Student: The target is a lasso peptide biosynthesis PqqD family chaperone from Streptomyces: MSLRMRGDVALCETEDALVLLDERTGRYFQVNRTGALILKELMAGSSVERVAANLARTYPVTLEEASHDVKRLLDQLTEEALVVS

The starting antibody Fv, numbered sequentially along each chain, is: VH: EVQLLESGGGLVQPGGSLRLSCAASGFLIADSGMSWVRQAPGKGLEWVSSIGDWLNIPYYADSVKGRFTISRDNSKNTLYLQMNSLRAEDTAVYYCARKREDIPPSPPETWVWGQGTTVTVSS VL: QAVLTQPASLSASPGASASLTCTLRSGISVGSKYFYWYQQKPGSPPQYLLRYRSDSDKQQGSGVPSRFSGSKDASANAGILLISGLQSEDEADYYCMIERNKEQVFGGGTKLTVL

Backbone model:
């Protein structure tokens, strides 16, 4: 099941960043370059495991490091109530 | 060369305010997790505040919540710590440091600390 | 009660090994946590040494000699920094750190003396 943003969270991609606007609260979240990559892959339907594997192939990180970091991003999105299950 | 340079420390009375700056070179502060860590004279390291998680959410130690504000100006590649309602126990050397929160983790040679700036809160 | 406890001091001879412990408070598991280690010499800022979560998930700091290594002792609920082949320049204060509840938590530090 792909990651889904709440319907009233707007995504705005700039040259340098991805900005999430929570239209309900008016809060802005600026997602750094790597976080934006992870988010886009998850929204496209990639599993946590596949995203972590791609990161470990592309960057000098272990699969365990990458998996831990992807899960950490998901936890933060959940804590800020930006996603639906 | 990767460097962090803190400034803005000084002598201030209790209840006063200071703003610390941390100028970064050799990397983009916008892409990086950053922390402020302080060290009181003769004491150990104490985390103060962090920012630059993937959602750029600031976090604070309980001892400084409501008094300190972390921020950054990406156009100047500079991290700030606004310190209000200063107390004697805030007396310390304040370091800025790059965190490893990025994905991929930034290269270890960029996990640097600044030289520190001294804050003294005294009557 | 402190979240992380380090012995205040440790002494060892040149060429020997030093095992520096960083013990978590009862009720907090060493589990899947990264232990970060820093070296600080007098008058200088701390410098990153390494981090350790598991043998497949660890990282050595740039330029940090391989004689510095991390591990965990699950029975002691602790992270461990091992320094083998001690040299006089290894004399320093050593701090561990973990991230917990979105916060960085430092140990009190260990002063390592090389005699």
């Amino acid at each position: 099941m792909s990651l889904r943003m709440r319907g009233d969270v707007a995504l705005c991609e700039t040259e340098d960043a991805l900005v999430l606007l929570d239209e309900r609260t008016g809060r802005y979240f600026q997602v750094n370059r790597t976080g934006a990559l992870i988010l886009k892959e998850l929204m496209a339907g990639s599993s946590v495991e596949r995203v972590a594997a791609n990161l470990a192939r592309t960057y000098p990180v272990t699969l365990e490091e990458a998996s831990h970091d992807v899960k950490r991003l998901l936890d933060q999105l959940t804590e800020e109530a930006l996603v639906v299950s | 060369e990767v460097q962090l340079l803190e400034s803005g420390g000084g002598l201030v009375q209790p209840g006063g305010s200071l703003r610390l700056s941390c100028a970064a070179s050799g990397f983009l502060i916008a892409d990086s997790g950053m922390s402020w860590v302080r060290q009181a004279p003769g004491k150990g390291l104490e985390w103060v505040s962090s920012i630059g998680d993937w959602l750029n959410i600031p976090y604070y130690a309980d001892s400084v919540k409501g008094r300190f504000t972390i921020s950054r100006d990406n156009s100047k590649n500079t991290l700030y710590l606004q310190m209000n309602s200063l107390r004697a126990e805030d007396t310390a050397v304040y370091y800025c440091a790059r965190k490893r929160e990025d994905i991929p983790p930034s290269p270890p040679e960029t996990w640097v600390w600044g030289q520190g700036t001294t804050v003294t809160v005294s009557s | 009660q402190a979240v992380l406890t380090q012995p205040a001091s440790l002494s060892a001879s040149p060429g020997a090994s030093a095992s520096l412990t960083c013990t978590l408070r009862s009720g907090i598991s060493v589990g899947s946590k990264y232990f970060y280690w820093y070296q600080q010499k007098p008058g200088s800022p701390p410098q990153y040494l390494l981090r350790y979560r598991s043998d497949s998930d660890k990282q050595q700091g740039s330029g940090v000699p391989s004689r510095f290594s991390g591990s965990k002792d699950a029975s002691a609920n602790a992270g461990i920094l091992l320094i083998s082949g001690l040299q006089s320049e290894d004399e320093a204060d050593y701090y561990c750190m973990i991230e917990r509840n979105k916060e960085q938590v430092f140990g009190g530090g260990t002063k390592l003396t090389v005699l």

Tutor: All structures and outcomes here are computed predictions, untested by experiment.

Student: The first mutant pairs heavy-chain G52→Y with light-chain R51→E. The glycine has no lasting target contact, while the arginine forms a salt bridge with target E65. Gain or loss?

Tutor: A large predicted loss, with no reliable pose. Glutamate may repel target E65, though the added tyrosine could also crowd its loop.

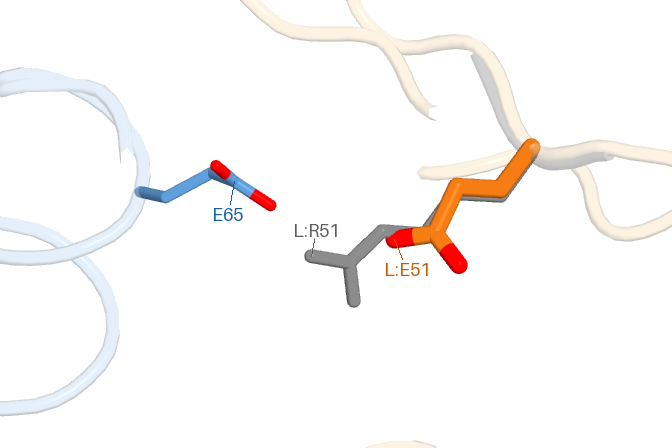
Light-chain R51→E beside target E65, overlaid on the earlier pose, with the old side chain gray, the new orange and the target blue. Each close-up shows one of several predicted models, with close polar atoms joined by dashes; the description keeps to bonds found in a majority of the models.

Student: Heavy-chain L55 rests against target Q76 and L77, and light-chain S54 grazes target E64. How do L55→T and S54→Y change binding?

Tutor: They sharply erode predicted binding, leaving the new contacts uncertain. Smaller, more polar threonine may cover target L77 poorly, but neither mutation is tested alone.

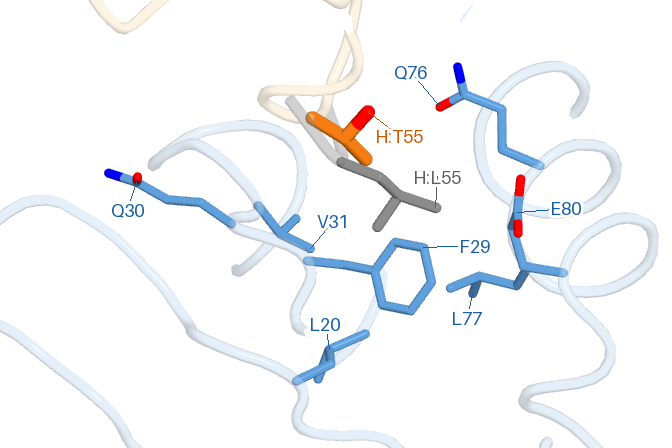
Heavy-chain L55→T near target V31, Q76 and L77.

Student: What follows from heavy-chain N56→Y and Y59→Q? The asparagine lies against target Q30, and the tyrosine brushes target Q76.

Tutor: Binding is predicted to weaken, and the docking becomes uncertain. A bulky ring may not fit beside target Q30, or the original tyrosine may be missed.

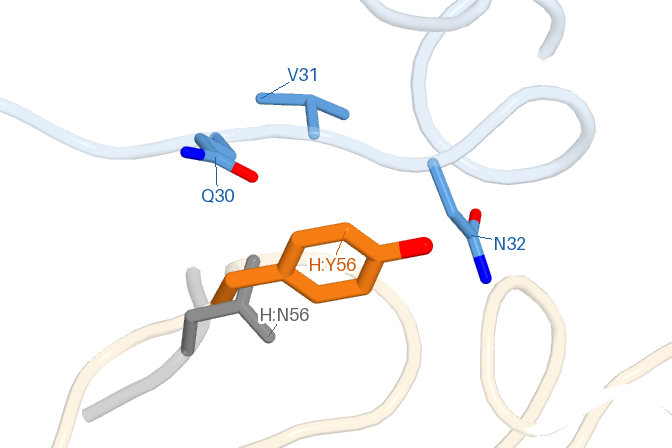
Heavy-chain N56→Y near target Q30, V31 and N32.

Student: Heavy-chain D31 makes a salt bridge to target R33, and light-chain S56 hydrogen-bonds to target E64. Do D31→R and S56→G damage the interface?

Tutor: Yes, predicted binding suffers. No dependable pose emerges, but arginine would plausibly repel target R33, and glycine has no hydroxyl to offer target E64.

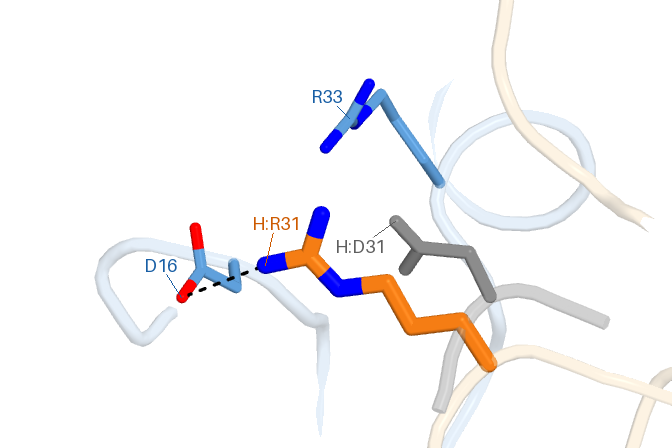
Heavy-chain D31→R near target D16 and R33.

Student: What's the outcome of heavy-chain L55→F and D102→S? The leucine meets target Q76 and L77, while the aspartate only skims target D69.

Tutor: No meaningful predicted shift, so the starting design stays. Phenylalanine keeps those contacts and adds target F29 and V31, while serine grazes target N32 and R72. Heavy-chain N56 gains a backbone hydrogen bond to target Q30, and heavy-chain I103 reaches target V61 and A66, but heavy-chain R100 loses its bridge to target E65. The patch seems to accept a larger hydrophobic residue, with gains and losses perhaps cancelling.

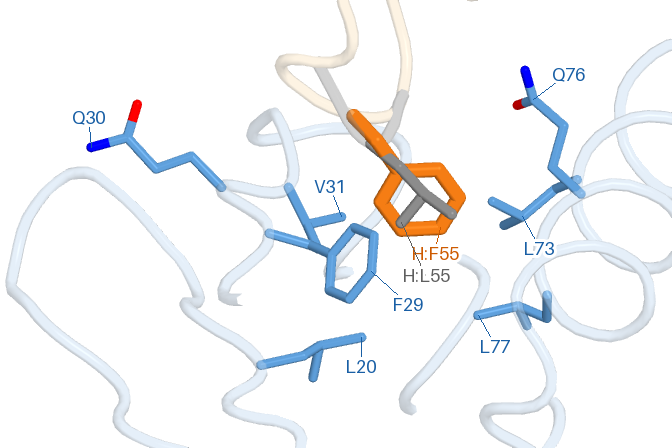
Heavy-chain L55→F among target F29, V31, Q76 and L77.

Student: Heavy-chain L55→N replaces that same leucine, and heavy-chain R100→Q replaces an arginine bridging to target E65 and D69. Would that be a gain or a loss?

Tutor: A large loss in the prediction, with no trustworthy placement. Both could contribute: asparagine is polar for a partly greasy patch, and glutamine lacks the charge that complemented those acids.

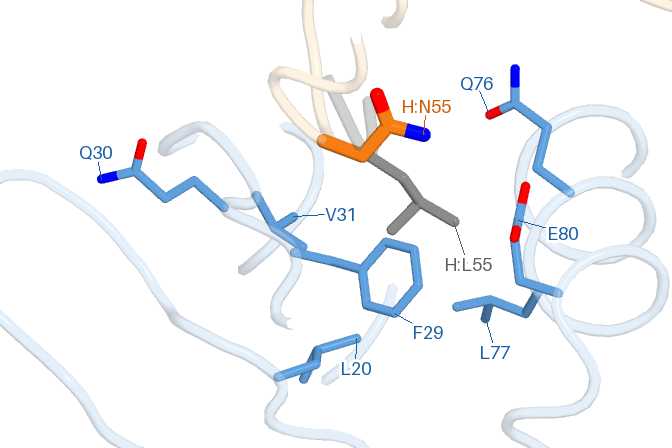
Heavy-chain L55→N near target F29, Q76 and L77.

Student: Explain briefly what heavy-chain D53→W and light-chain S56→E do. The aspartate pairs with target R72, and the serine hydrogen-bonds to target E64.

Tutor: They erode modelled binding and leave the geometry unresolved. Tryptophan cannot keep the salt bridge, and glutamate probably puts like charge beside target E64.

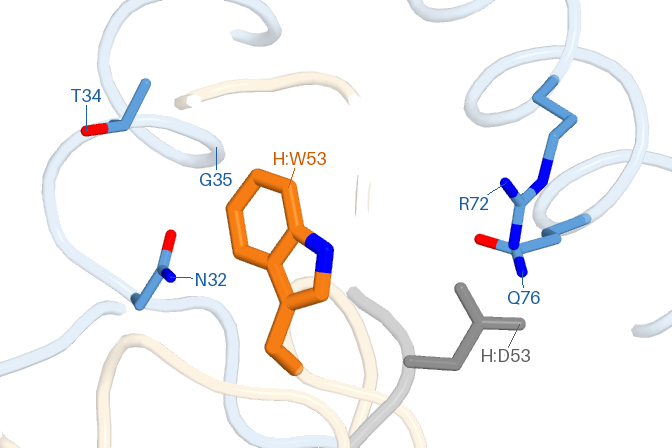
Heavy-chain D53→W near target N32, R72 and Q76.

Student: Light-chain R51 and S56 engage target E65 and E64, respectively. What consequence do R51→Y and S56→F have?

Tutor: Binding is expected to become weaker. The new contacts are unclear, but aromatic rings likely suit these acids less than a positive charge and a small hydrogen-bond donor do.

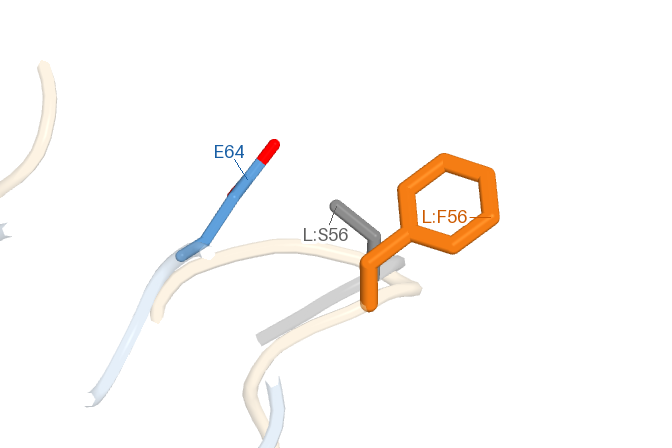
Light-chain S56→F beside target E64, overlaid on the earlier pose.

Student: Heavy-chain D31 pairs with target R33. Heavy-chain I103 makes a backbone hydrogen bond to target T34 and nestles against target T34, I38, L55 and D69. Do D31→N and I103→V harm the interface?

Tutor: Yes, predicted binding suffers badly, and no pose is convincing. Even similar side chains may give up too much, here a charge and some hydrophobic reach, though their effects can't be separated.

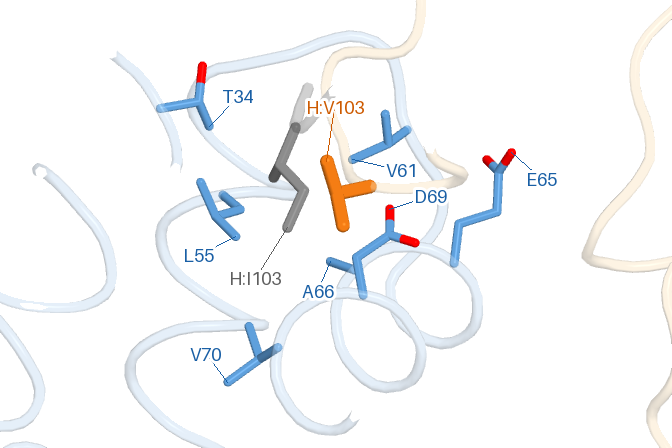
Heavy-chain I103→V near target T34, L55 and D69, overlaid on the earlier pose.

Student: Heavy-chain W54 shares a backbone hydrogen bond with target N32 and touches target G35, D69, R72 and L73. Heavy-chain N56 leans on target Q30. What's the outcome of W54→L with N56→S?

Tutor: A large predicted improvement, so both carry forward in the best design so far. Leucine keeps the backbone bond and most contacts, trading target G35 for T34. Serine bonds backbone to backbone with target Q30. Heavy-chain D31 gains a backbone bond to target N32, and heavy-chain L55 reaches target V31, although some contacts elsewhere with target V61, E64 and D69 disappear. Smaller side chains may let this loop settle more snugly, but neither earns the credit alone.

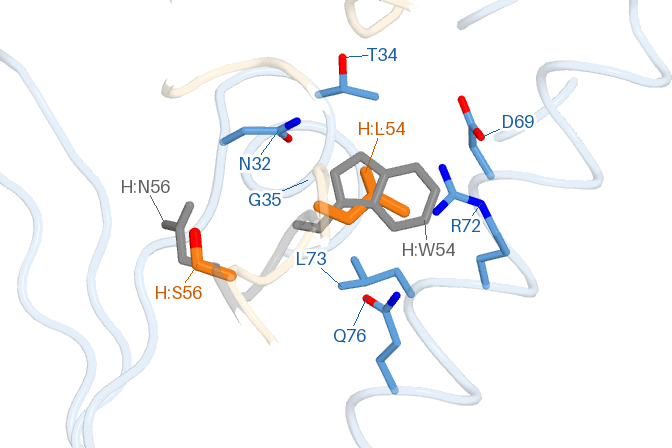
Heavy-chain W54→L and N56→S with target N32, T34, R72 and L73.

Student: In that design, heavy-chain I57 touches target Q76 and E80, while light-chain E103 has no stable target contact. Are I57→K and E103→A a gain or a loss?

Tutor: A large predicted loss, without a reliable pose. Lysine might seem suited to target E80, so the contacts offer no clear explanation.

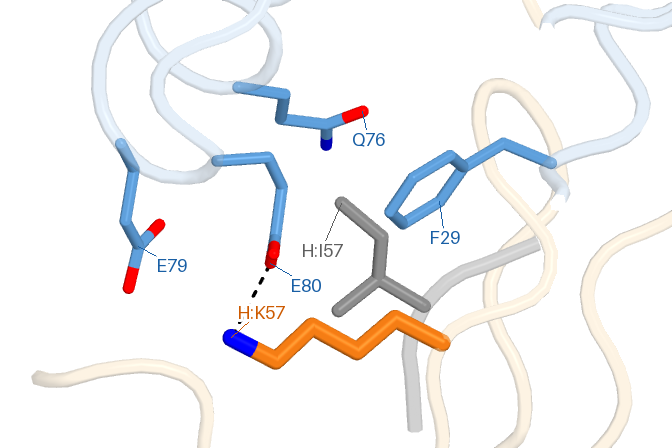
Heavy-chain I57→K near target F29, Q76, E79 and E80.

Student: Heavy-chain L55 now contacts target V31, L73 and Q76. Light-chain D57 touches target E64, near the similarly charged target E65. How do L55→Y and D57→G change binding?

Tutor: They greatly erode predicted binding, and the placement is uncertain. Since phenylalanine was tolerated earlier, burying tyrosine's hydroxyl may be the difficulty, or glycine may loosen the light-chain loop.

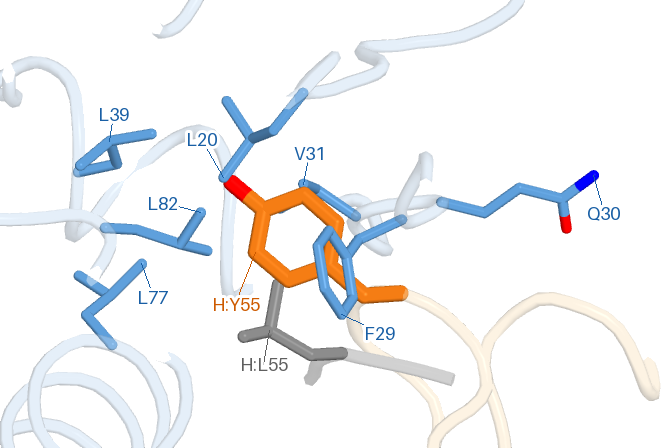
Heavy-chain L55→Y near target F29, V31 and L77, overlaid on the earlier pose.

Student: What happens when heavy-chain I57→K comes with heavy-chain E109→Y instead? The isoleucine meets target Q76 and E80, and the glutamate has no persistent target contact.

Tutor: Predicted binding becomes much weaker. Lysine does form a salt bridge with target E80, but leaves target Q76, and tyrosine finds no steady partner. Heavy-chain L55 loses target L73, despite new backbone bonds to target Q76 and T34. Both lysine mutants fare poorly, suggesting that isoleucine's packing matters more than an added charge pair, though each carries another mutation.

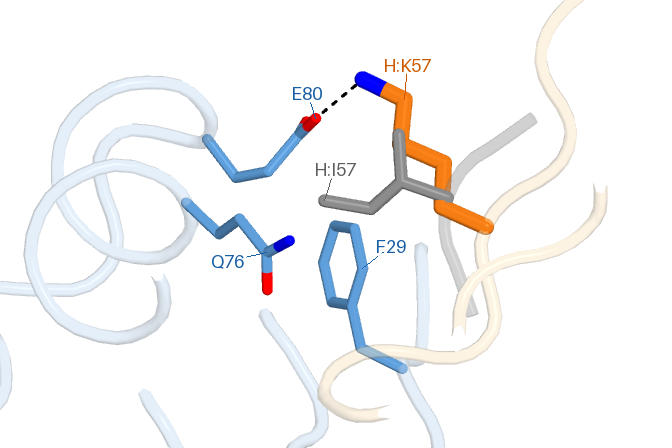
Heavy-chain I57→K near target F29, Q76 and E80.

Student: Do heavy-chain L55→G and light-chain R51→P damage the interface? The leucine sits against target V31, L73 and Q76, and the arginine pairs with target E65.

Tutor: Yes, modelled binding suffers severely, with no dependable arrangement. Glycine presumably leaves the hydrophobic patch uncovered, while proline removes a charge and may distort the framework.

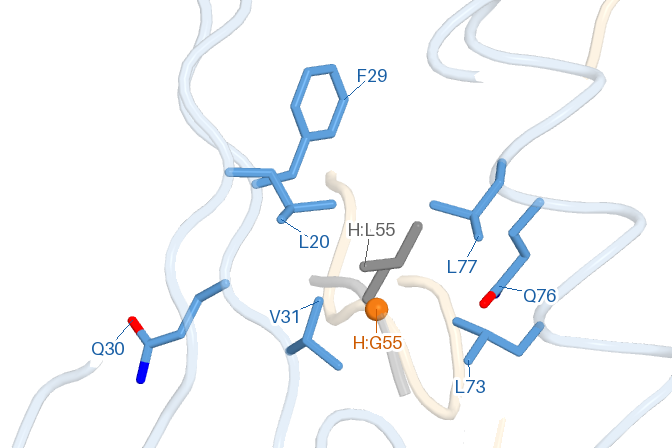
Heavy-chain L55→G near target V31, L73, Q76 and L77.

Student: Heavy-chain A30 just brushes target N32, and heavy-chain P108 has no regular target contact. What's the outcome of A30→D and P108→S?

Tutor: A large predicted improvement, and both are kept. Aspartate settles against target N32 with a backbone hydrogen bond, while heavy-chain D31 loses its own bond there. The pose shifts: heavy-chain S56 engages target Q30 more fully, and heavy-chain E101 reaches target H68. The closer fit at target N32 may help. The new serine has no steady target contact, but removing proline could matter by reshaping its loop.

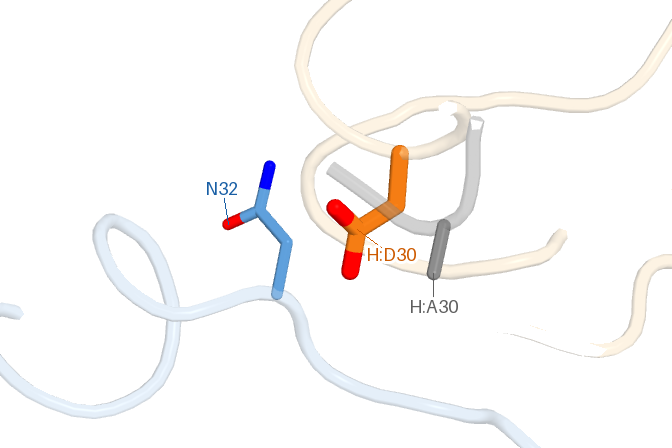
Heavy-chain A30→D beside target N32.

Student: Which design is best overall?

Tutor: The one with heavy-chain A30→D, W54→L, N56→S and P108→S, predicted to be far better than the start, with a confidently modelled interface: VH: EVQLLESGGGLVQPGGSLRLSCAASGFLIDDSGMSWVRQAPGKGLEWVSSIGDLLSIPYYADSVKGRFTISRDNSKNTLYLQMNSLRAEDTAVYYCARKREDIPPSPSETWVWGQGTTVTVSS VL: QAVLTQPASLSASPGASASLTCTLRSGISVGSKYFYWYQQKPGSPPQYLLRYRSDSDKQQGSGVPSRFSGSKDASANAGILLISGLQSEDEADYYCMIERNKEQVFGGGTKLTVL

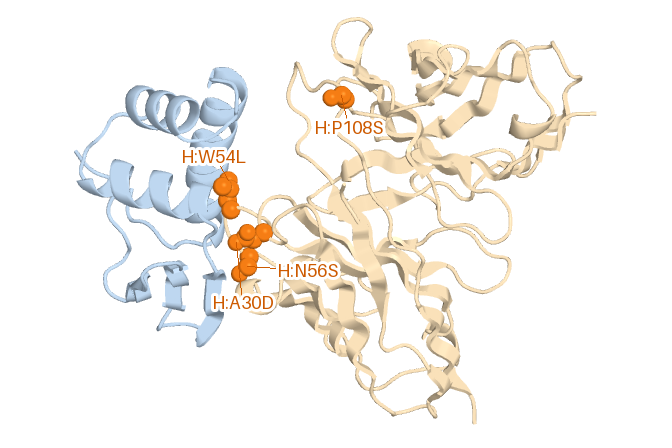
The final complex, with the target pale blue, the binder pale orange and the mutated side chains as orange spheres.

Student: What does this target want from a binder?

Tutor: The predictions favor a compact heavy-chain loop whose L54 and S56 bond backbone to backbone with target N32 and Q30, with heavy-chain D30 also meeting target N32. They favor hydrophobic heavy-chain residues at 55, against target V31, L73 and L77, and at 57, against target F29, Q76 and E80, along with keeping heavy-chain I103.

Around these, charges match: heavy-chain D31 with target R33, heavy-chain D53 and E101 with target R72, and light-chain K102 with target E79. Mutants replacing light-chain R51 or heavy-chain R100 also fare poorly, although their bridges are absent from the final pose.

The predictions disfavor polar residues or glycine at heavy-chain 55, lysine at heavy-chain 57, and removing the acids facing the target's arginines. Because the mutations come in pairs, each single-position preference remains an inference.